The target was BtuD, the ATP-binding protein of vitamin B12 import in Escherichia coli: MSIVMQLQDVAESTRLGPLSGEVRAGEILHLVGPNGAGKSTLLARMAGMTSGKGSIQFAGQPLEAWSATKLALHRAYLSQQQTPPFATPVWHYLTLHQHDKTRTELLNDVAGALALDDKLGRSTNQLSGGEWQRVRLAAVVLQITPQANPAGQLLLLDEPMNSLDVAQQSALDKILSALCQQGLAIVMSSHDLNHTLRHAHRAWLLKGGKMLASGRREEVLTPPNLAQAYGMNFRRLDIEGHRMLISTI

The starting design was a 69-residue helical minibinder: SREEHLKYLEELRQDDPDDYKSMVKFLKKMRSALVFWAETGSEKKIPKQYQADPFFMKNVALIAKYYLN

Here is the predicted structure of the unmutated complex.
């Protein structure tokens, strides 16, 4: 158990903060909350893509002290939307994310896990949105995976489940669990409260740029907290051994 | 390495010339920002829409440095 990232009074204009919290090695943290709650803004700040008030320590150093080159070795970031800046075959795009370009077997394994085997020769500008999302996911996994990158510490994912079907979401969950078991810290935004209840270790519940609750997923995803965040009544049920949330009137 | 980056660019030119043209068009459009990034590590001249993956942009910027300079 170690703290990979420490946030203290992080704020950015009226969209975010102040908020504080800790990101832990070997844990999956979900950022949850309604649209406009500050999830993407917070992830961009944690990734070092934006600056603002408060402080962030990453691996014991101020985030602002990291060069772009060193930061990219230690963390990977999937933004909510990113179009490829140019057309290139998928295999080439993925290779550009590997620190060791000779690891073609690893590239093939990650691509296979995300159902990209038959897409490697396809140009990035000819992919569906779902195919492009899976390519972007493969890229950040290849960049950060401890199997090829012993310096990798943090994976930040903005809405990574978007455009994935159920089988593809399950495949991604397995990849993230394996990375987490190897010690990687993972932070992702999510709008699926039931997915968070099943797959996150911890959650930060955001509304209006403020952290309403933080802690273990079951302590955060309670009917009172969710009513405060969403303005809706929820019930937490146990159905066939699976905990579920439903909304009520 | 320089040789590794130029090898990938040459392979792209031979195997997929339309993608090569698209990449070269981007490199020329962004030349000064990419060269500045490759030489200093500073992304401040790169428009924010292209900054989401600094590791990918580093490799593209090195291609720009080695191929266009």
């Amino acid at each position: 158990m170690s703290i990979v990232m420490q946030l203290q009074d992080v704020a950015e204009s009226t969209r975010l903060g102040p908020l504080s919290g800790e990101v832990r090695a070997g844990e999956i943290l979900h950022l949850v909350g309604p649209n406009g709650a500050g999830k993407s803004t917070l992830l961009a700040r944690m990734a070092g893509m934006t600056s603002g008030k408060g402080s962030i320590q990453f691996a014991g150093q101020p985030l602002e002290a990291w060069s772009a080159t060193k930061l990219a070795l230690h963390r990977a970031y999937l933004s909510q939307q990113q179009t490829p800046p140019f057309a290139t075959p998928v295999w080439h795009y993925l290779t550009l994310h590997q620190h060791d370009k000779t690891r073609t077997e690893l590239l093939n394994d990650v691509a296979g896990a995300l159902a990209l085997d038959d897409k490697l020769g396809r140009s990035t500008n000819q992919l569906s949105g779902g195919e492009w999302q899976r390519v972007r996911l493969a890229a950040v996994v290849l960049q950060i995976t401890p199997q090829a990158n012993p310096a990798g510490q943090l994976l930040l994912l903005d809405e990574p489940m978007n455009s994935l079907d159920v089988a593809q979401q399950s495949a991604l969950d397995k990849i993230l669990s394996a990375l987490c078991q190897q010690g990687l810290a993972i932070v992702m935004s999510s709008h699926d409260l039931n997915h968070t209840l099943r797959h996150a270790h911890r959650a930060w519940l955001l509304k209006g740029g403020k952290m309403l609750a933080s802690g273990r997923r079951e302590e955060v995803l309670t009917p009172p907290n969710l009513a405060q965040a969403y303005g809706m009544n929820f019930r937490r049920l146990d159905i066939e051994g699976h905990r579920m949330l439903i909304s009520t009137i | 390495s320089r040789e590794e980056h130029l090898k990938y660019l040459e392979e792209l030119r031979q195997d997929d010339p339309d993608d090569y043209k698209s990449m070269v068009k981007f490199l020329k459009k962004m030349r000064s920002a990419l060269v500045f990034w490759a030489e200093t590590g500073s992304e401040k001249k790169i428009p924010k829409q292209y900054q989401a993956d600094p590791f990918f942009m580093k490799n593209v910027a090195l291609i720009a440095k080695y191929y266009l300079n």

The site on BtuD combined a largely nonpolar loop, including Pro85, Phe86 and Pro89, with a helix bearing Trp91, His92, Tyr93, Leu96 and His97. Ala68, Thr69, Arg75, Gln82, Lys101 and Gln143 offered further points of contact. All structures here were modeled, and every effect on binding is a computed estimate that no experiment has checked. Each round edited the parent sequence, meaning the best binder up to that point.

The first round put alanine in place of Asp19, leucine in place of Trp37 and alanine in place of Phe55. The starting design had no reliable placement from which to read contacts. Computed binding went up sharply, and all three edits were kept. Ala19 grazed target residues 87 to 89, Leu37 rested on target Thr69, and Ala55 met target Gln143. Removing two bulky rings may have let the surfaces fit together, although no edit was tested alone.

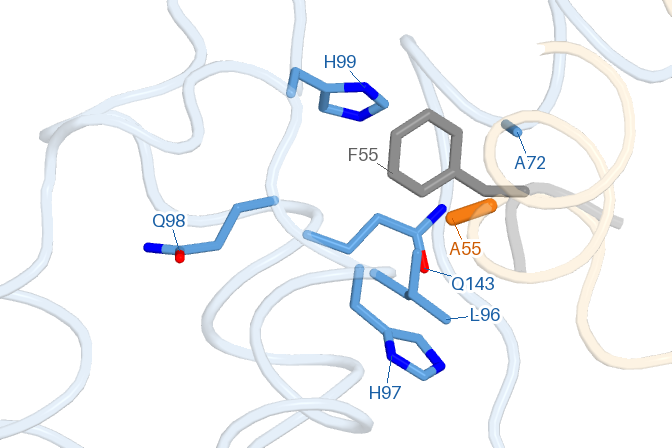
Alanine in place of Phe55 near target His97 and Gln143, with the old side chain gray, the new one orange and target residues blue. Dashes in these pictures mark polar contacts in a single prediction; the text goes by what most predictions agree on, which may be fewer bonds.

Round two tried asparagine in place of Glu43, which lay against target Ala68, and arginine in place of Gln51, which brushed target Met49. The calculation strongly disfavored the pair, and the parent sequence stood. The binder no longer had a well-defined position. Both loop edits made its charge more positive, but the modest original contacts did not explain so large a loss.

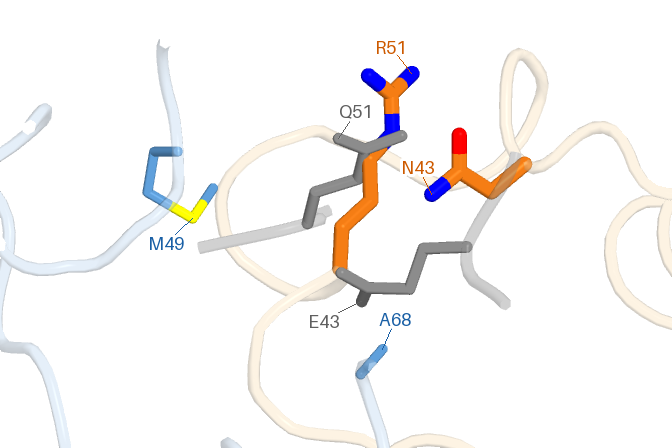
Asparagine in place of Glu43 and arginine in place of Gln51, with target Met49 and Ala68.

Round three introduced leucine in place of Tyr8, valine in place of Leu12 and glutamate in place of Val24. Tyr8 had touched target His92, Thr95 and Leu96 and hydrogen-bonded to the His92 backbone. Leu12 had touched target Pro89 and His92, while Val24 had no lasting partner. Computed binding was essentially unchanged, and the edits were not retained. Leu8 lay on target Trp91 and Thr95, and Val12 added Trp91 to the partners of the old leucine. Fresh contacts along the binder's first helix may have offset the hydrogen bonds lost.

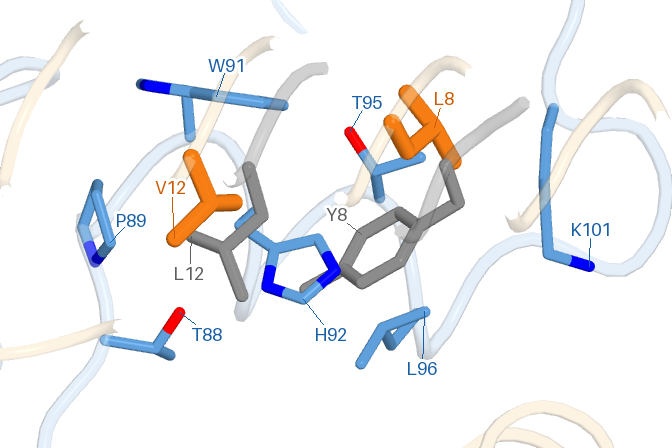
Leucine in place of Tyr8 and valine in place of Leu12, with target Pro89, Trp91, His92 and Thr95.

The fourth round combined glutamine in place of Phe26, valine in place of Gln51 and tyrosine in place of Ala55. On the target, Phe26 had covered Pro85 and Phe86, Gln51 had skimmed Met49, and Ala55 had met Gln143. The variant underperformed badly in silico and was dropped. No dependable complex emerged, possibly because a nonpolar contact was removed or because a large ring returned to position 55.

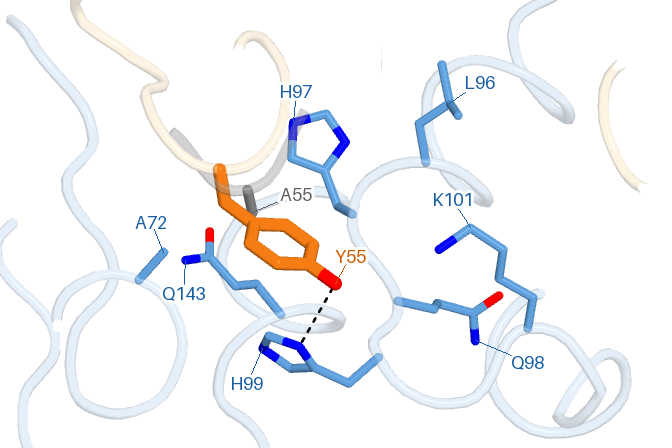
Tyrosine in place of Ala55, with target Ala72, His97 and Gln143.

Round five placed phenylalanine in place of Asp15, which hydrogen-bonded to target His92, and aspartate in place of Pro54, which touched target Ala72. This variant outperformed the parent sequence in silico and succeeded it. Phe15 spread over target Pro89, Trp91 and Gly121. Asp54, at the start of the third helix, kept the Ala72 contact and formed a salt bridge with target Arg75. Binder Tyr8 also shifted its hydrogen bond to the backbone of target Lys101. The added nonpolar burial, the charge pair or both could account for the gain.

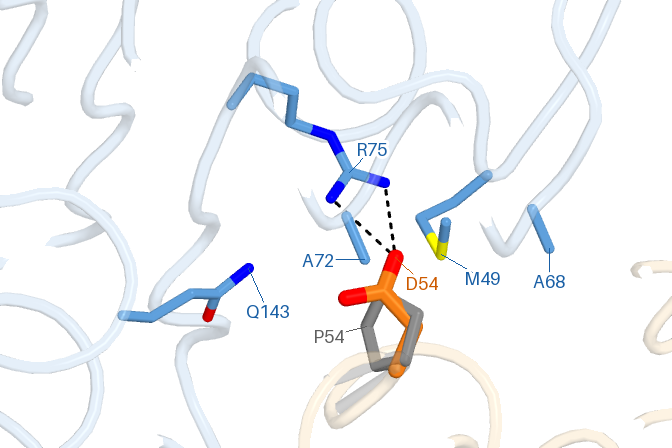
Aspartate in place of Pro54, with target Ala72 and Arg75.

Round six made a single edit, glutamate in place of Ser22, a second-helix residue in faint contact with target Phe86. Computed binding fell steeply, and serine stayed. The model gave no trustworthy placement. A longer, charged side chain was probably hard to accommodate beside the nonpolar loop, where it would have had to shed water.

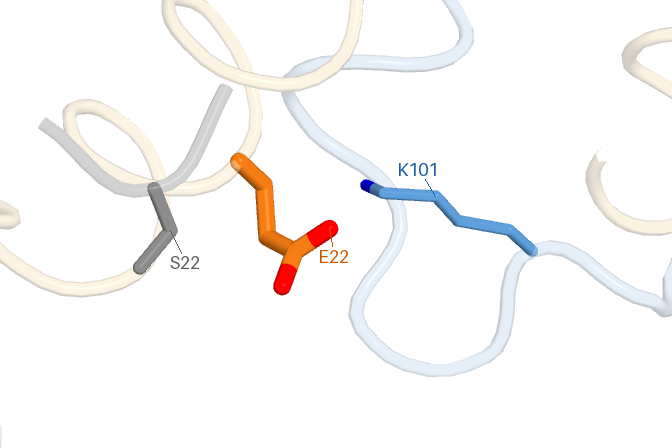
Glutamate in place of Ser22, with target Lys101 and the old binder overlaid on the new pose.

In round seven came glutamine in place of Met23, isoleucine in place of Asp54 and tyrosine in place of Asn59. Met23 had contacted target Phe86 and His92, Asp54 had paired with target Arg75, and Asn59 had hydrogen-bonded to target Lys101 and the Leu96 backbone. The set was heavily disfavored by the calculation and discarded. Its binding geometry was uncertain. Isoleucine cannot form a salt bridge, and the other edits may have disturbed packing and hydrogen bonds as well.

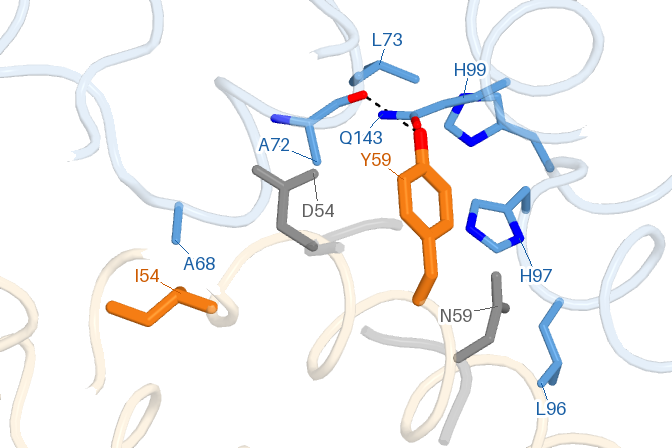
Tyrosine in place of Asn59 and isoleucine in place of Asp54, with target Ala72, Leu96 and His97.

Round eight used leucine in place of Asp53, phenylalanine in place of Ala55 and glutamine in place of Phe56. Asp53 had hydrogen-bonded to target Gln82, Tyr93 and His97, and Ala55 had touched target His97 and Gln143. Phe56 had nestled among target Pro85, Phe86, Tyr93, Leu96 and His97. Computed binding went far down, so the parent sequence remained. Leu53 touched Gln82 without any of the hydrogen bonds, and Gln56 lost Pro85 and Phe86. Phe55 reached more of the target than alanine had, but the extra contact apparently could not replace well-matched chemistry.

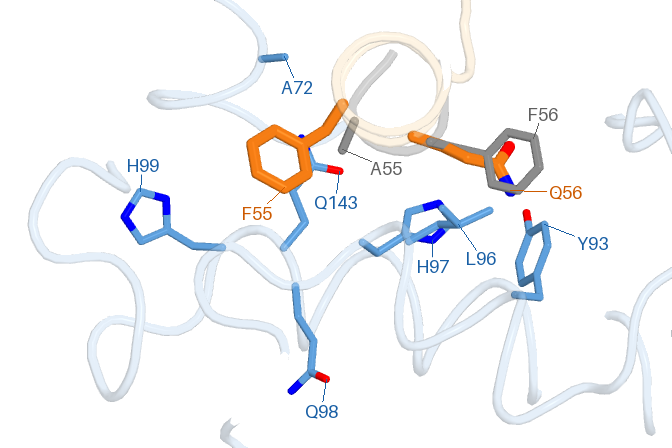
Phenylalanine in place of Ala55 and glutamine in place of Phe56, with target Tyr93, Leu96, His97 and Gln143.

The ninth round tested threonine in place of Leu12, asparagine in place of Gly41 and asparagine in place of Ala52. Leu12 had rested on target Pro89 and His92, and Ala52 on target Tyr77. Gly41 had made backbone-to-backbone hydrogen bonds with target Ala68 and Thr69. In silico the variant underperformed by a wide margin and was set aside. It could not be positioned reliably, perhaps because polar groups suited the packing sites poorly or because the loop depended on glycine's flexibility.

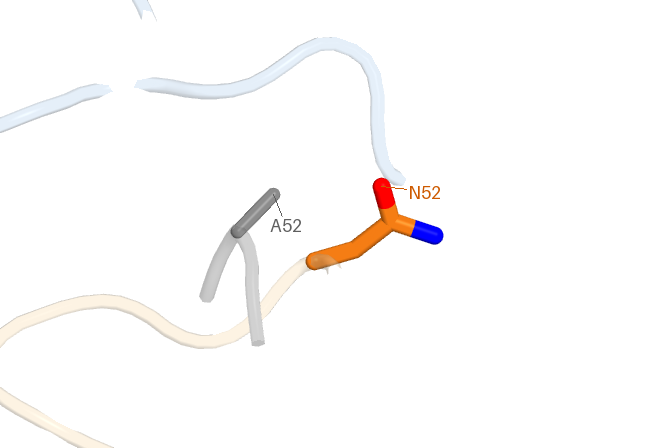
Asparagine in place of Ala52, with the old binder overlaid on the new pose.

Round ten brought aspartate in place of Phe15, phenylalanine in place of Tyr50 and proline in place of Phe56. Phe15 had covered target Pro89, Trp91 and Gly121, Tyr50 had leaned on target Pro85, and Phe56 had spanned the target's loop and helix. The calculation strongly disfavored these edits, and none was kept. No clear binding mode remained. An earlier parent sequence had docked with Asp15, so suspicion fell more on proline, which removed a central ring and could have distorted the third helix.

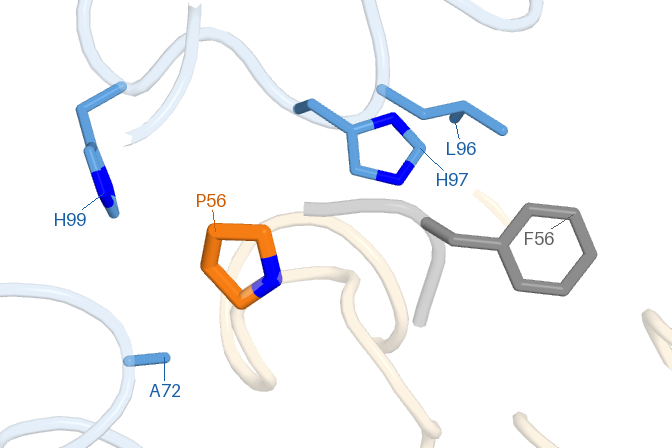
Proline in place of Phe56, with target Leu96 and His97 and the old binder overlaid on the new pose.

Round eleven examined glutamate in place of Leu12, the neighbor of target Pro89 and His92, and glutamine in place of Gly41, the backbone partner of target Ala68 and Thr69. A large fall in computed binding left the parent sequence unchanged. Glu12 hydrogen-bonded to target Thr88 and His92, and Gln41 to target Thr69. These new bonds seemed a poor exchange for nonpolar packing and backbone pairing.

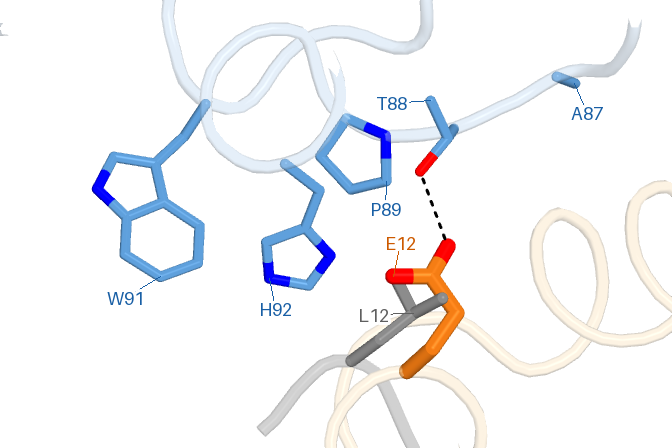
Glutamate in place of Leu12, with target Thr88, Pro89 and His92.

The twelfth round paired glutamine in place of Phe26, which lay over target Pro85 and Phe86, with asparagine in place of Asp53, which bonded to target Gln82, Tyr93 and His97. The variant greatly underperformed in silico and was not carried forward. Gln26 retained only Phe86, while Asn53 still touched Gln82 but hydrogen-bonded only to Tyr93 and His97. Much of the contact pattern survived, suggesting that the aromatic surface, the negative charge or both had mattered.

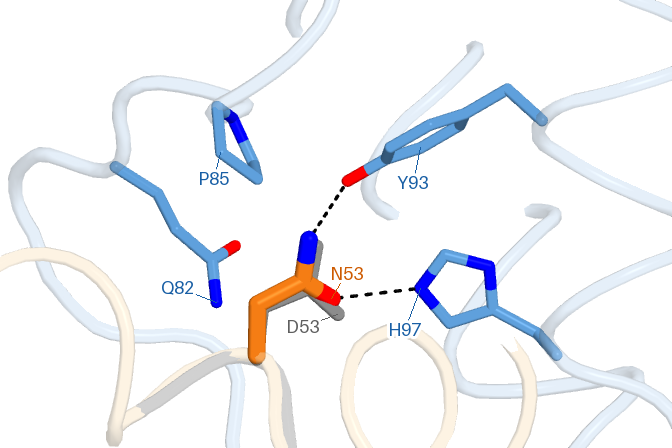
Asparagine in place of Asp53, with target Gln82, Pro85, Tyr93 and His97.

Round thirteen put glutamate in place of Tyr8, leucine in place of Glu11 and asparagine in place of Ala55. On the target, Tyr8 had engaged Thr95 and Lys101, Glu11 had grazed Trp91, and Ala55 had met His97 and Gln143. Computed binding held about level, and the parent sequence was retained. Glu8 formed a salt bridge with target Lys101 and a hydrogen bond with His92, Leu11 stayed peripheral, and Asn55 bonded to the target's His97 backbone. Binder Asn59 lost its hold on Lys101, so gains and losses may have canceled.

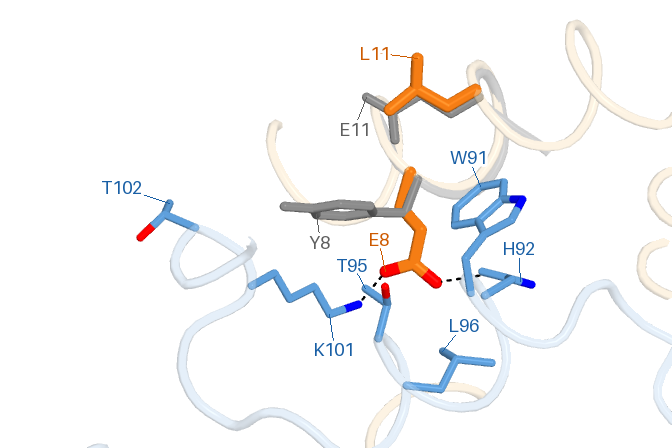
Glutamate in place of Tyr8 and leucine in place of Glu11, with target Trp91, His92 and Lys101.

Round fourteen tried leucine in place of Asp53, the hydrogen-bond partner of target Gln82, Tyr93 and His97, and threonine in place of Val60, which lightly touched target Phe86 and Leu96. Computed binding dropped sharply, and both edits were rejected. The complex was poorly defined. As in round eight, leucine could not supply aspartate's hydrogen bonds, a plausible cause, though threonine may have contributed.

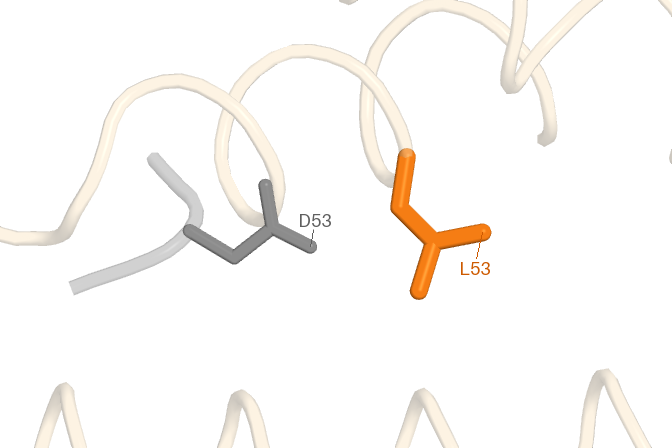
Leucine in place of Asp53, with the old binder overlaid on the new pose.

Round fifteen made a single edit, serine in place of Asp16, a loop residue lying against target Pro89. The calculation favored it, and it was kept. Ser16 made only glancing contact with Pro89, so no new interaction explained the gain. Removing a charge from beside a nonpolar ring may have helped.

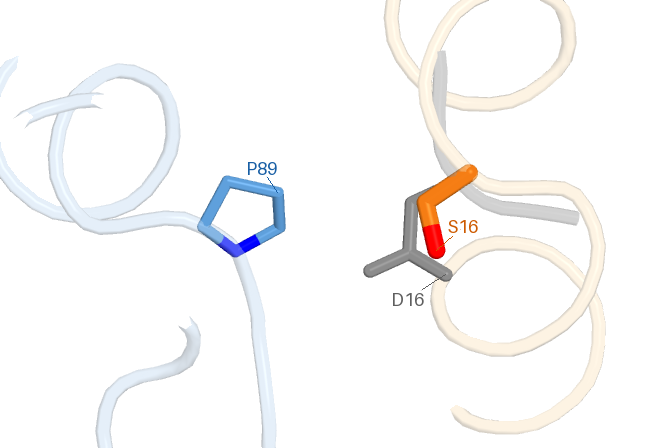
Serine in place of Asp16, with target Pro89.

This variant was the best overall and far outperformed the starting design in silico. It carried Phe15, Ser16, Ala19, Leu37, Asp54 and Ala55: SREEHLKYLEELRQFSPDAYKSMVKFLKKMRSALVFLAETGSEKKIPKQYQADDAFMKNVALIAKYYLN

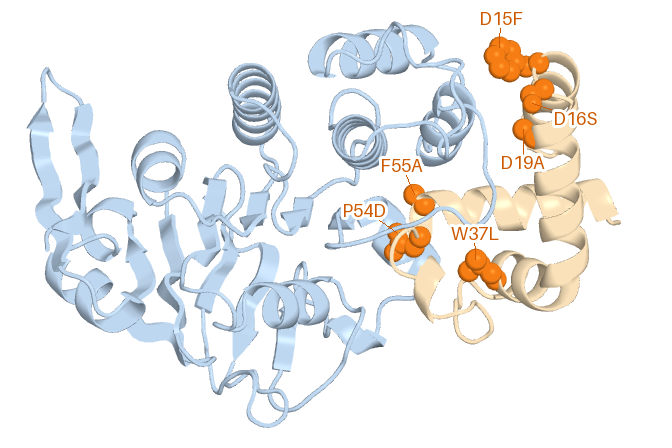
The final complex, with the target pale blue, the binder pale orange and side chains that differ from the start shown as orange spheres.

The predictions favored a binder that covered the target's nonpolar loop and adjoining helix with hydrophobic side chains: Phe56 at the center, Phe26 and Met23 at target Phe86, and Leu12 and Phe15 around target Pro89. They also favored well-placed polar partners, with Asp53 facing target Gln82, Tyr93 and His97, Asp54 facing Arg75, Asn59 facing Lys101 and the Leu96 backbone, and Gly41 pairing with the backbone of Ala68 and Thr69. Because these positions were edited in groups, their individual roles remained inferences.

Binder positions 8, 11 and 24 tolerated change, position 12 accepted valine, and position 55 accepted alanine or asparagine, whereas every design with a ring at 55 fared poorly. The single edits gave the clearest guidance, with serine predicted to bind better than an acidic residue at both 16 and 22. Overall, the calculations argued against putting negative charge beside the target's nonpolar loop, exchanging the central aromatic rings for polar groups, or giving up the carboxylate at position 53.